The target is a bacterial MmcQ/YjbR family DNA-binding protein.

Target sequence: MDKQQLLDYCLMKPGSEQDYQSDWQADRVRVAEKMFALIGEAYGRPVISLKCGIELAEQLRDRHAEIIPGYYLNKAHWNSVYLDGALPDSQFYQLIDISYQLVVAGLSKKKRQELGI

Starting nanobody, numbered sequentially along the chain: QVQLVESGGGLVQAGGSLRLSCAASGRTDAIYAMGWFRQAPGKEREFVAAIYWSSGTTYYADSVKGRFTISRDNAKNTVYLQMNSLKPEDTAVYYCAADVDEVDDLSKAKFYDYWGQGTQVTVSS

The predicted pose of the binder on its target:
Amino acid sequence: MDKQQLLDYCLMKPGSEQDYQSDWQADRVRVAEKMFALIGEAYGRPVISLKCGIELAEQLRDRHAEIIPGYYLNKAHWNSVYLDGALPDSQFYQLIDISYQLVVAGLSKKKRQELGI
Amino acid sequence: QVQLVESGGGLVQAGGSLRLSCAASGRTDAIYAMGWFRQAPGKEREFVAAIYWSSGTTYYADSVKGRFTISRDNAKNTVYLQMNSLKPEDTAVYYCAADVDEVDDLSKAKFYDYWGQGTQVTVSS
Repeated sequence: MDKQQLLDYCLMKPGSEQDYQSDWQADRVRVAEKMFALIGEAYGRPVISLKCGIELAEQLRDRHAEIIPGYYLNKAHWNSVYLDGALPDSQFYQLIDISYQLVVAGLSKKKRQELGI
Repeated sequence: QVQLVESGGGLVQAGGSLRLSCAASGRTDAIYAMGWFRQAPGKEREFVAAIYWSSGTTYYADSVKGRFTISRDNAKNTVYLQMNSLKPEDTAVYYCAADVDEVDDLSKAKFYDYWGQGTQVTVSS
């Protein structure tokens, strides 16, 4: 999976904004100042870290060696997905969609209305 | 954006007590956790205590366990640090920090984006 393709896909999400966090050496993507994607490294390998429901997050980790508990993130709600594994590109996009929708669902109604989402 | 303002620092004798406050404003609905760090002259900034905003779960550096208590008042968007049995080695500038990214290691300064200006605590022998 290509890092720039993932970043571009994240940035197509309504209200998404990117910055680079130099202390983490990672590209961070947020909606309404809440992170839904983090593209960096874990254990020397490139990863995208994404929010997920607790039950699905555990199921994904059980089924896929490329999916590990969120690296430096809440281990119940975040997974890190290796970019250099065998996971199909379409599944990366699906996991990004899940993360984005979870974060947006957690925003106040006022904030969602301000962003048109 | 979150703005943080510390207060409550000052001069106190060893064995005394002091209570720090940190008031948050701006996007306070984004706060996931808050922490206290301190920096003595010539030393690196070190972790003191942290609290998860929703659960109220707390963490402490070993050097302050049993002496310091972190707490929060969600209605006032304020975190507190009650410091008891103060020692001269507690002398430092104390900083409040806020995490909005849901990090799992609240003891690392690099994971906090938002910082206050700091408040001086001086413990005389």

All complex structures here are predicted, and every effect on binding is computed from them rather than measured.

## Variant 1: position 101

Versus the starting design, the variant with aspartate 101 to asparagine in CDR3 is predicted to be the stronger binder. Asp101 lies against the target's Trp24 and Met35 and forms salt bridges with its strand residues Arg28 and Arg30. Asn101 keeps only the Trp24 contact and a hydrogen bond to Arg28.

Nearby, binder Glu102 gains contact with target Asn74 and a hydrogen bond to His77, while binder Tyr32 loses its bond to Asn74. Backbone bonding to target Lys34 passes from the binder's Ala30 and Val100 to its Asp29. This resettling may outweigh the lost salt bridges. The variant becomes the incumbent, the best design so far and the base for the next swap.

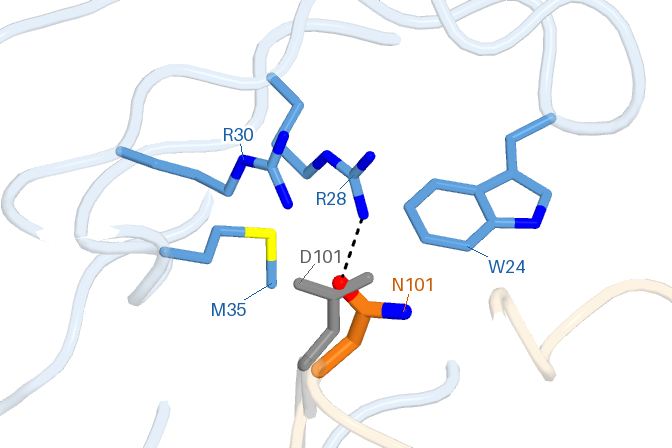
Aspartate 101 to asparagine, with the old side chain in gray, the new one in orange, and target Trp24, Arg28, Arg30 and Met35 in blue. Here and below, any dashes link polar atoms that lie close in one sampled model; the text goes by what most predictions agree on, which may be fewer bonds.

## Variant 2: position 110

As a result of swapping lysine 110 to isoleucine in CDR3, predicted affinity roughly holds. Either residue rests against target Asp23 and makes a backbone hydrogen bond to Trp24. Neither contact needs the lysine's charge, which may explain the tolerance. The incumbent keeps Lys110.

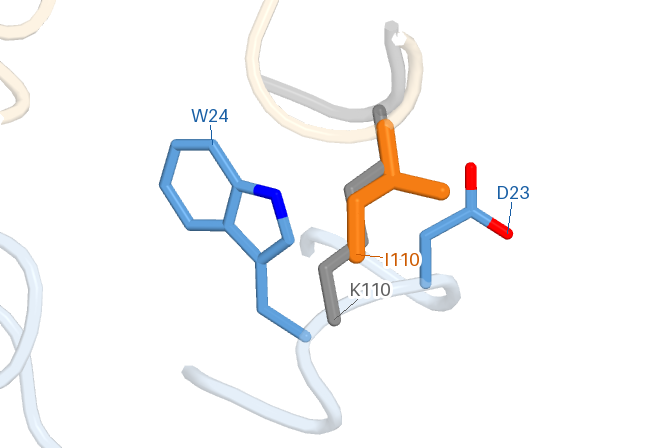
Lysine 110 to isoleucine, beside target Asp23 and Trp24.

## Variant 3: position 104

With aspartate 104 to alanine in CDR3, modelled affinity is compromised. Asp104 fits against a target loop, bonding backbone to backbone with Tyr72, touching Tyr72 and Leu73, and forming a salt bridge with Lys75. Alanine retains the backbone bond and the Leu73 contact. The missing charge pair and Tyr72 packing probably cost more than a new contact between binder Val103 and target Trp24 repays. Asp104 stays.

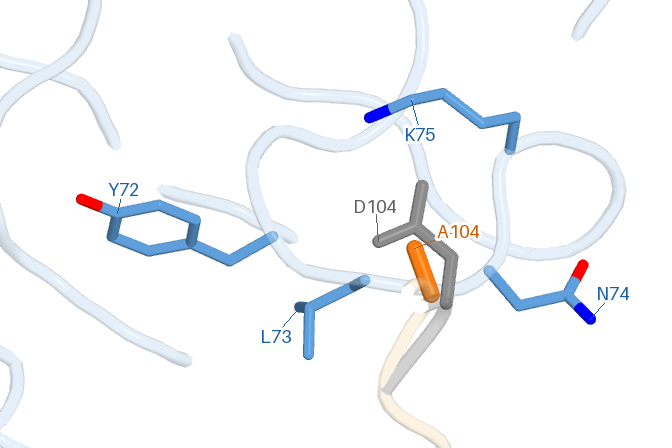
Aspartate 104 to alanine, with target Tyr72, Leu73, Asn74 and Lys75.

## Variant 4: positions 101, 109 and 110

As long as it carries asparagine 101 to aspartate, alanine 109 to glutamate and lysine 110 to isoleucine together, the binder is expected to fall far short of the incumbent. Among these CDR3 swaps, Asp101 restores the salt bridges to target Arg28 and Arg30 and undoes the wider rearrangement of variant 1. Position 109 has no lasting target contact in either form, and position 110 keeps its contacts.

Variant 1 suggests that the return to aspartate contributes, whereas Ile110 alone is neutral. Glu109 is untested by itself, so the full drop cannot be apportioned. The incumbent stands.

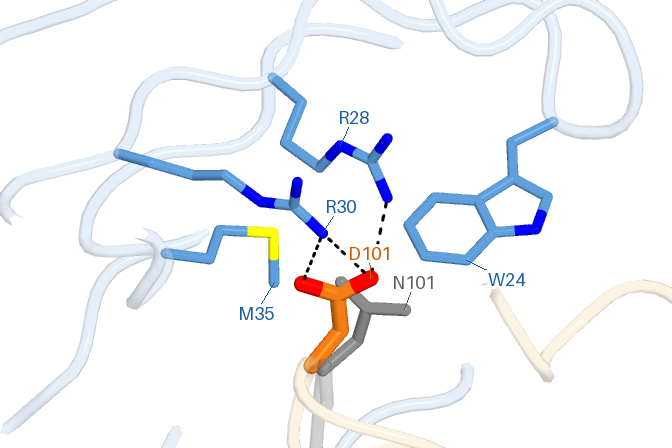
Asparagine 101 to aspartate, with target Trp24, Arg28, Arg30 and Met35.

## Variant 5: position 111

Think of phenylalanine 111 to tyrosine, in CDR3, as a downgrade to predicted binding. Both rings lie against the target's aromatic loop residues Trp24 and Tyr72, so the contacts do not explain the difference. Possibly the added hydroxyl is partly shielded from water without finding a hydrogen-bond partner. Phe111 is retained.

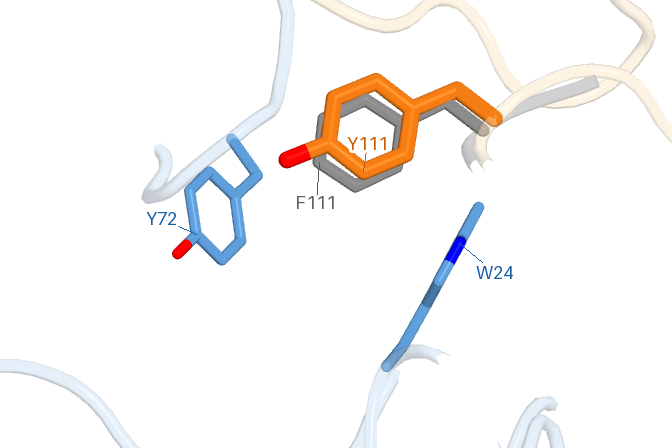
Phenylalanine 111 to tyrosine, with target Trp24 and Tyr72.

## Variant 6: position 104

Introduced into the incumbent, aspartate 104 to isoleucine severely impairs modelled binding. The variant cannot be placed reliably on the target, so its contacts are unknown. Isoleucine has no charge to offer target Lys75, but neither does alanine, which costs less. Its branched bulk may additionally disturb the backbone bond to target Tyr72. The swap is dropped.

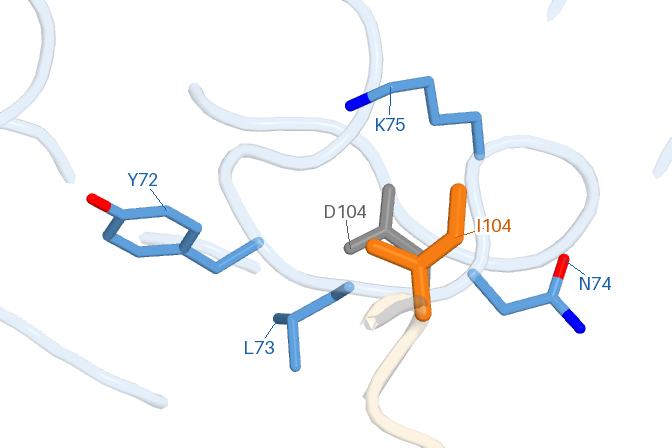
Aspartate 104 to isoleucine, with target Tyr72, Leu73, Asn74 and Lys75.

## Variant 7: positions 99, 100 and 110

Versus the incumbent, the CDR3 variant combining aspartate 99 to glutamate, valine 100 to isoleucine and lysine 110 to isoleucine is predicted to bind more strongly. Position 99 makes no persistent target contact before or after. Val100 has none either, while the larger Ile100 just grazes target Arg30 and Glu33. Ile110 preserves the contacts with target Asp23 and Trp24, and binder Tyr114 gains a hydrogen bond to target Glu33.

A small adjustment in how CDR3 sits could account for the gain, but no single swap can claim it. All three pass into the new incumbent.

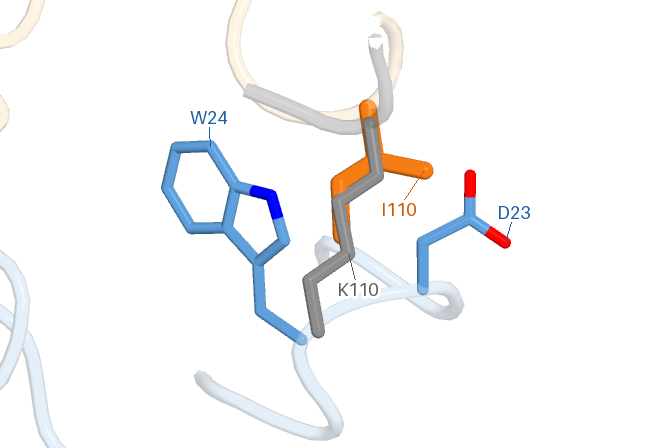
Lysine 110 to isoleucine in this variant, with target Asp23 and Trp24.

## Variant 8: positions 27, 101 and 110

As a result of arginine 27 to asparagine, asparagine 101 to phenylalanine and isoleucine 110 to arginine, computed affinity decreases sharply. In CDR1, Arg27 touches target Ala32, bonds to its backbone, and lies against the target's helical Lys111 despite their like charges. The shorter Asn27 touches target Glu33 instead.

Phe101 meets target Trp24, Arg28 and Met35, but its ring cannot replace asparagine's hydrogen bond to Arg28. Arg110 keeps the backbone bond to target Trp24 while losing Asp23, and binder Ala30 comes off target Lys34. Any of these losses could matter, and none of the swaps is kept.

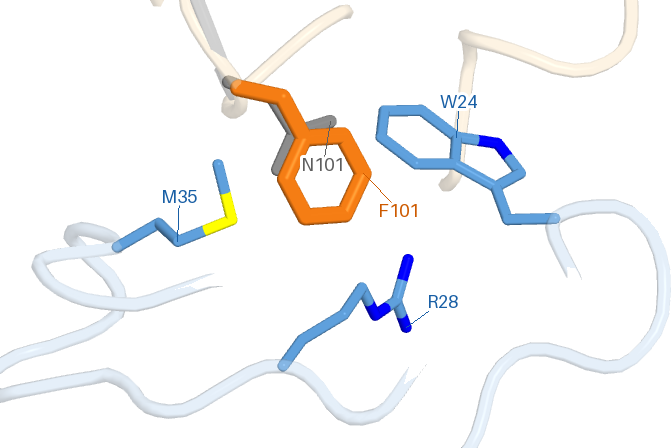
Asparagine 101 to phenylalanine, with target Trp24, Arg28 and Met35.

## Variant 9: positions 27, 104 and 111

With arginine 27 to glutamate, aspartate 104 to glutamate and phenylalanine 111 to glycine, predicted affinity is badly compromised. Glu27 turns the like-charge approach to target Lys111 into a salt bridge, but gives up the bond to target Ala32. Glu104 still pairs with target Lys75, although it no longer packs against Tyr72. Gly111, lacking a side chain, loses target Tyr72 and only brushes Trp24.

Binder Val103 and Ile110 gain contact with that tryptophan. The missing ring is a plausible cause of the drop, though its effect is not isolated here. An added salt bridge does not rescue the combination, and the incumbent remains.

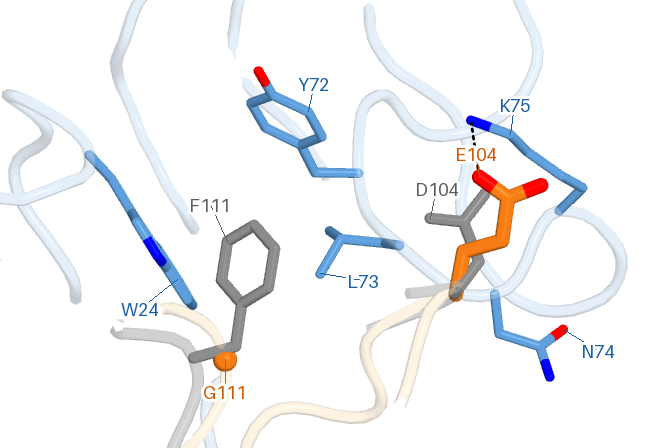
Aspartate 104 to glutamate and phenylalanine 111 to glycine, with target Trp24, Tyr72, Leu73, Asn74 and Lys75.

## Variant 10: position 29

As long as aspartate 29 to asparagine is included in CDR1, the binder is expected to underperform the incumbent. The backbone hydrogen bond to target Lys34 survives, but the neighbors shift: binder Arg27 leaves target Ala32 for Glu33, and binder Ala30 loses its contact with Lys34. Aspartate's charge may help hold CDR1 in place near that lysine, and Asp29 stays. Notice that the same chemical swap has the opposite predicted effect at position 101.

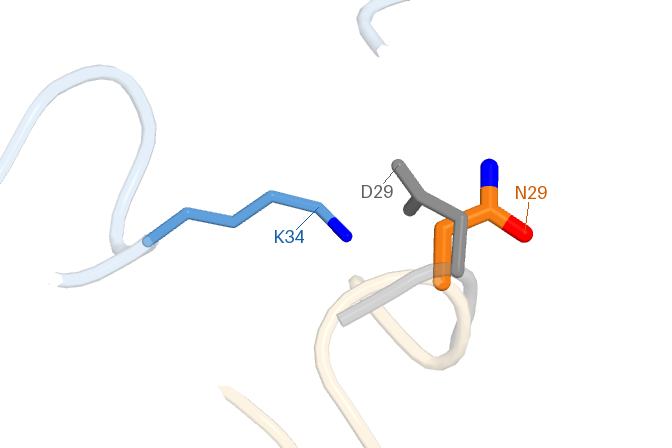
Aspartate 29 to asparagine, with target Lys34.

## Variant 11: positions 27, 104 and 111

Think of arginine 27 to lysine, aspartate 104 to alanine and phenylalanine 111 to asparagine, taken together, as a major downgrade to modelled binding. Lys27 trades the contacts with target Ala32 and Lys111 for a salt bridge to Glu33. Ala104 again forfeits the pairing with target Lys75, and Asn111 loses target Tyr72 and scarcely reaches Trp24.

Backbone bonds from binder Gln1 to target Glu33 and from binder Ile110 to target Trp24 also disappear. Ala104 is unfavorable alone, and the lost aromatic packing may add to its cost. The set is discarded.

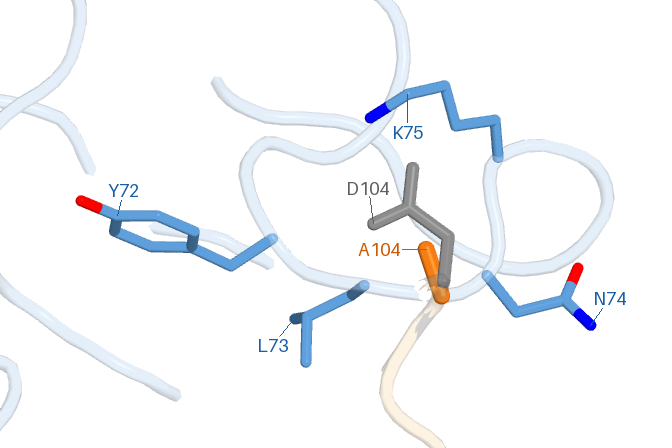
Aspartate 104 to alanine in this variant, with target Tyr72, Leu73, Asn74 and Lys75.

## Variant 12: position 102

Placed in the incumbent's CDR3, glutamate 102 to threonine greatly impairs predicted binding. Glu102 forms a salt bridge with target Lys51, hydrogen bonds with His77 and Trp78, and a backbone-to-backbone bond with Asn74. With threonine, no trustworthy binding arrangement emerges. A short, neutral, branched side chain presumably cannot reach and satisfy the partners that surround the glutamate's carboxylate. Glu102 is kept.

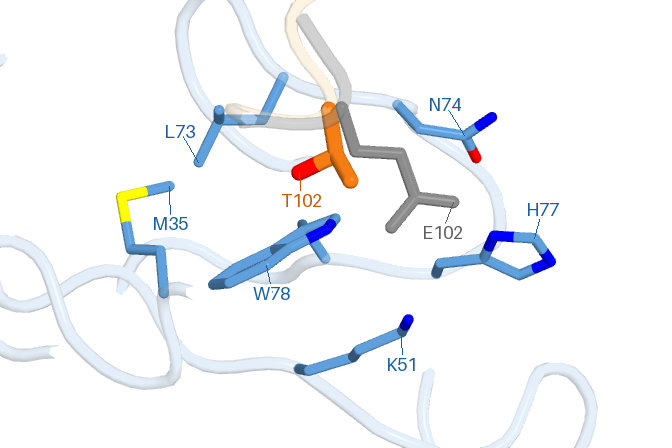
Glutamate 102 to threonine, laid onto the earlier design's pose, with target Met35, Lys51, Leu73, Asn74, His77 and Trp78.

## Variant 13: position 104

Versus the incumbent, the aspartate 104 to arginine variant is predicted to be much the weaker binder. Arginine preserves the backbone bond to target Tyr72, lies along Tyr72, Leu73 and Lys75, and adds a hydrogen bond to the backbone of Gly70. However, it puts a positive charge beside Lys75, and binder Ala30 loses contact with target Lys34. Repulsion and extra bulk probably outweigh the added contacts, and the incumbent is unchanged.

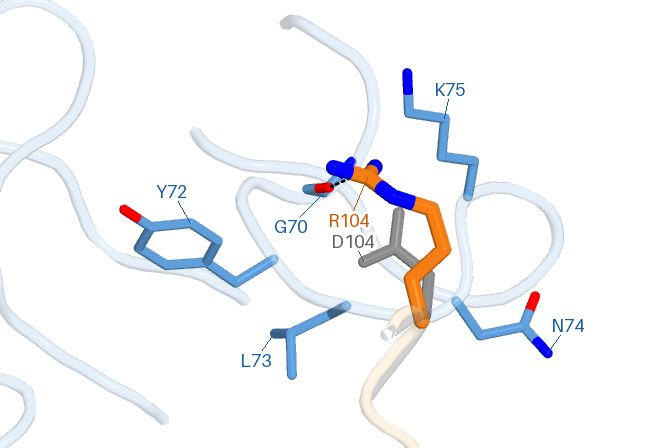
Aspartate 104 to arginine, with target Gly70, Tyr72, Leu73, Asn74 and Lys75.

## Variant 14: position 32

As a result of tyrosine 32 to aspartate in CDR1, computed affinity increases. In the incumbent, Tyr32 hydrogen bonds to target Lys51, whereas Asp32 has no stable contact with the target, so direct contacts do not explain the gain. A negative charge may be favorable at a distance from the target's lysines, or removing the ring may leave Lys51 freer to pair with binder Glu102. This variant becomes the incumbent.

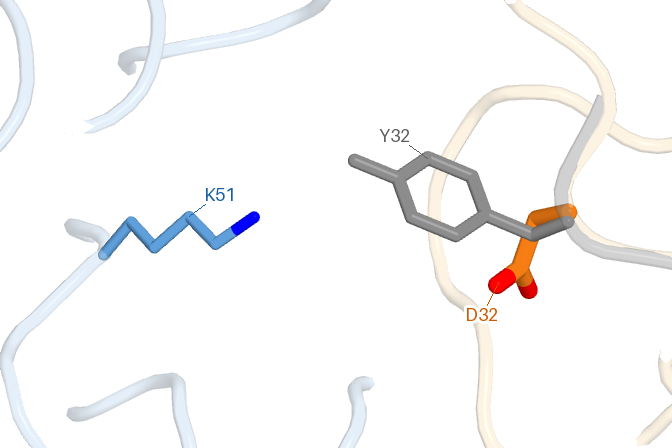
Tyrosine 32 to aspartate, with target Lys51.

## Variant 15: position 111

With phenylalanine 111 to isoleucine, modelled affinity is heavily compromised. Phe111 lies against target Trp24 and Tyr72, while the isoleucine variant's placement is too uncertain to read contacts from. Hydrophobicity alone therefore seems insufficient. Together with the milder loss for tyrosine, this suggests that the site prefers a flat, nonpolar ring. Phe111 stays.

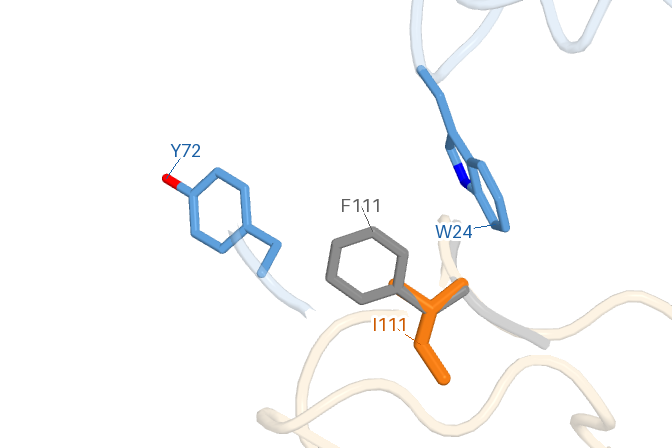
Phenylalanine 111 to isoleucine, with target Trp24 and Tyr72.

## Variant 16: position 104

As long as aspartate 104 to glutamine is included, the binder is expected to trail the incumbent by a wide margin. Glutamine keeps the backbone bond to target Tyr72 and the Leu73 contact, but loses the Tyr72 packing and the Lys75 salt bridge. Binder Glu102 also loses a salt bridge with target Lys34. A longer, neutral side chain thus appears both to remove an attraction and to unsettle its neighbors. The swap is not adopted.

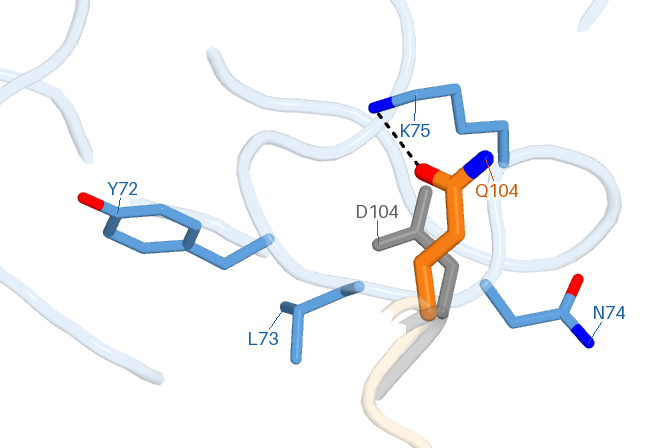
Aspartate 104 to glutamine, with target Tyr72, Leu73, Asn74 and Lys75.

## What the target wants

The best design overall is variant 14, which carries tyrosine 32 to aspartate, aspartate 99 to glutamate, valine 100 to isoleucine, aspartate 101 to asparagine and lysine 110 to isoleucine. It is predicted to bind far better than the starting nanobody, and its interface is modelled with confidence.

Final sequence: QVQLVESGGGLVQAGGSLRLSCAASGRTDAIDAMGWFRQAPGKEREFVAAIYWSSGTTYYADSVKGRFTISRDNAKNTVYLQMNSLKPEDTAVYYCAAEINEVDDLSKAIFYDYWGQGTQVTVSS

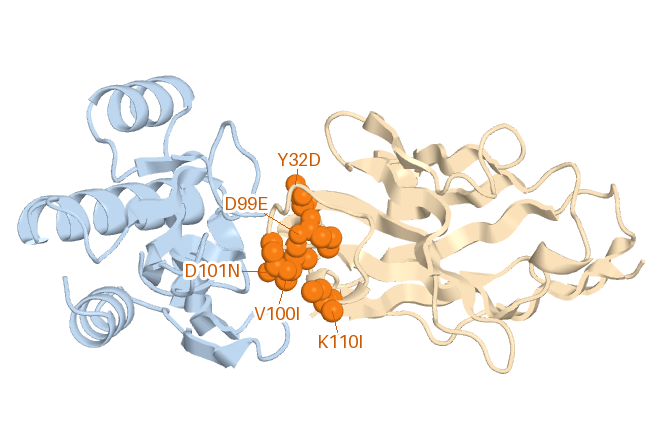
The whole final complex, with the target in pale blue, the binder in pale orange, and side chains that differ from the start as orange spheres.

The predictions favor an interface carried mainly by CDR3, with two acids and an aromatic ring. Binder position 102 suits a long acidic side chain that reaches target Lys34, Lys51 and Trp78. Position 104 suits the short aspartate, which pairs with target Lys75 while fitting against Tyr72 and Leu73. Position 111 suits phenylalanine, set against target Trp24 and Tyr72.

Around this core, the predictions prefer neutral asparagine to aspartate at 101, even beside the target's arginines, and favor aspartate at 29 and 32 in CDR1. Position 110 accepts lysine or isoleucine, and the benefit of Glu99, Ile100 and Ile110 is supported only as a group. Arg27 is retained, but is never tested alone.

They argue against a short neutral residue at 102, against neutral, bulky or positive residues at 104, and against removing the ring at 111 or adding a hydroxyl to it. They also warn against pursuing extra salt bridges at the expense of the fit of these core side chains.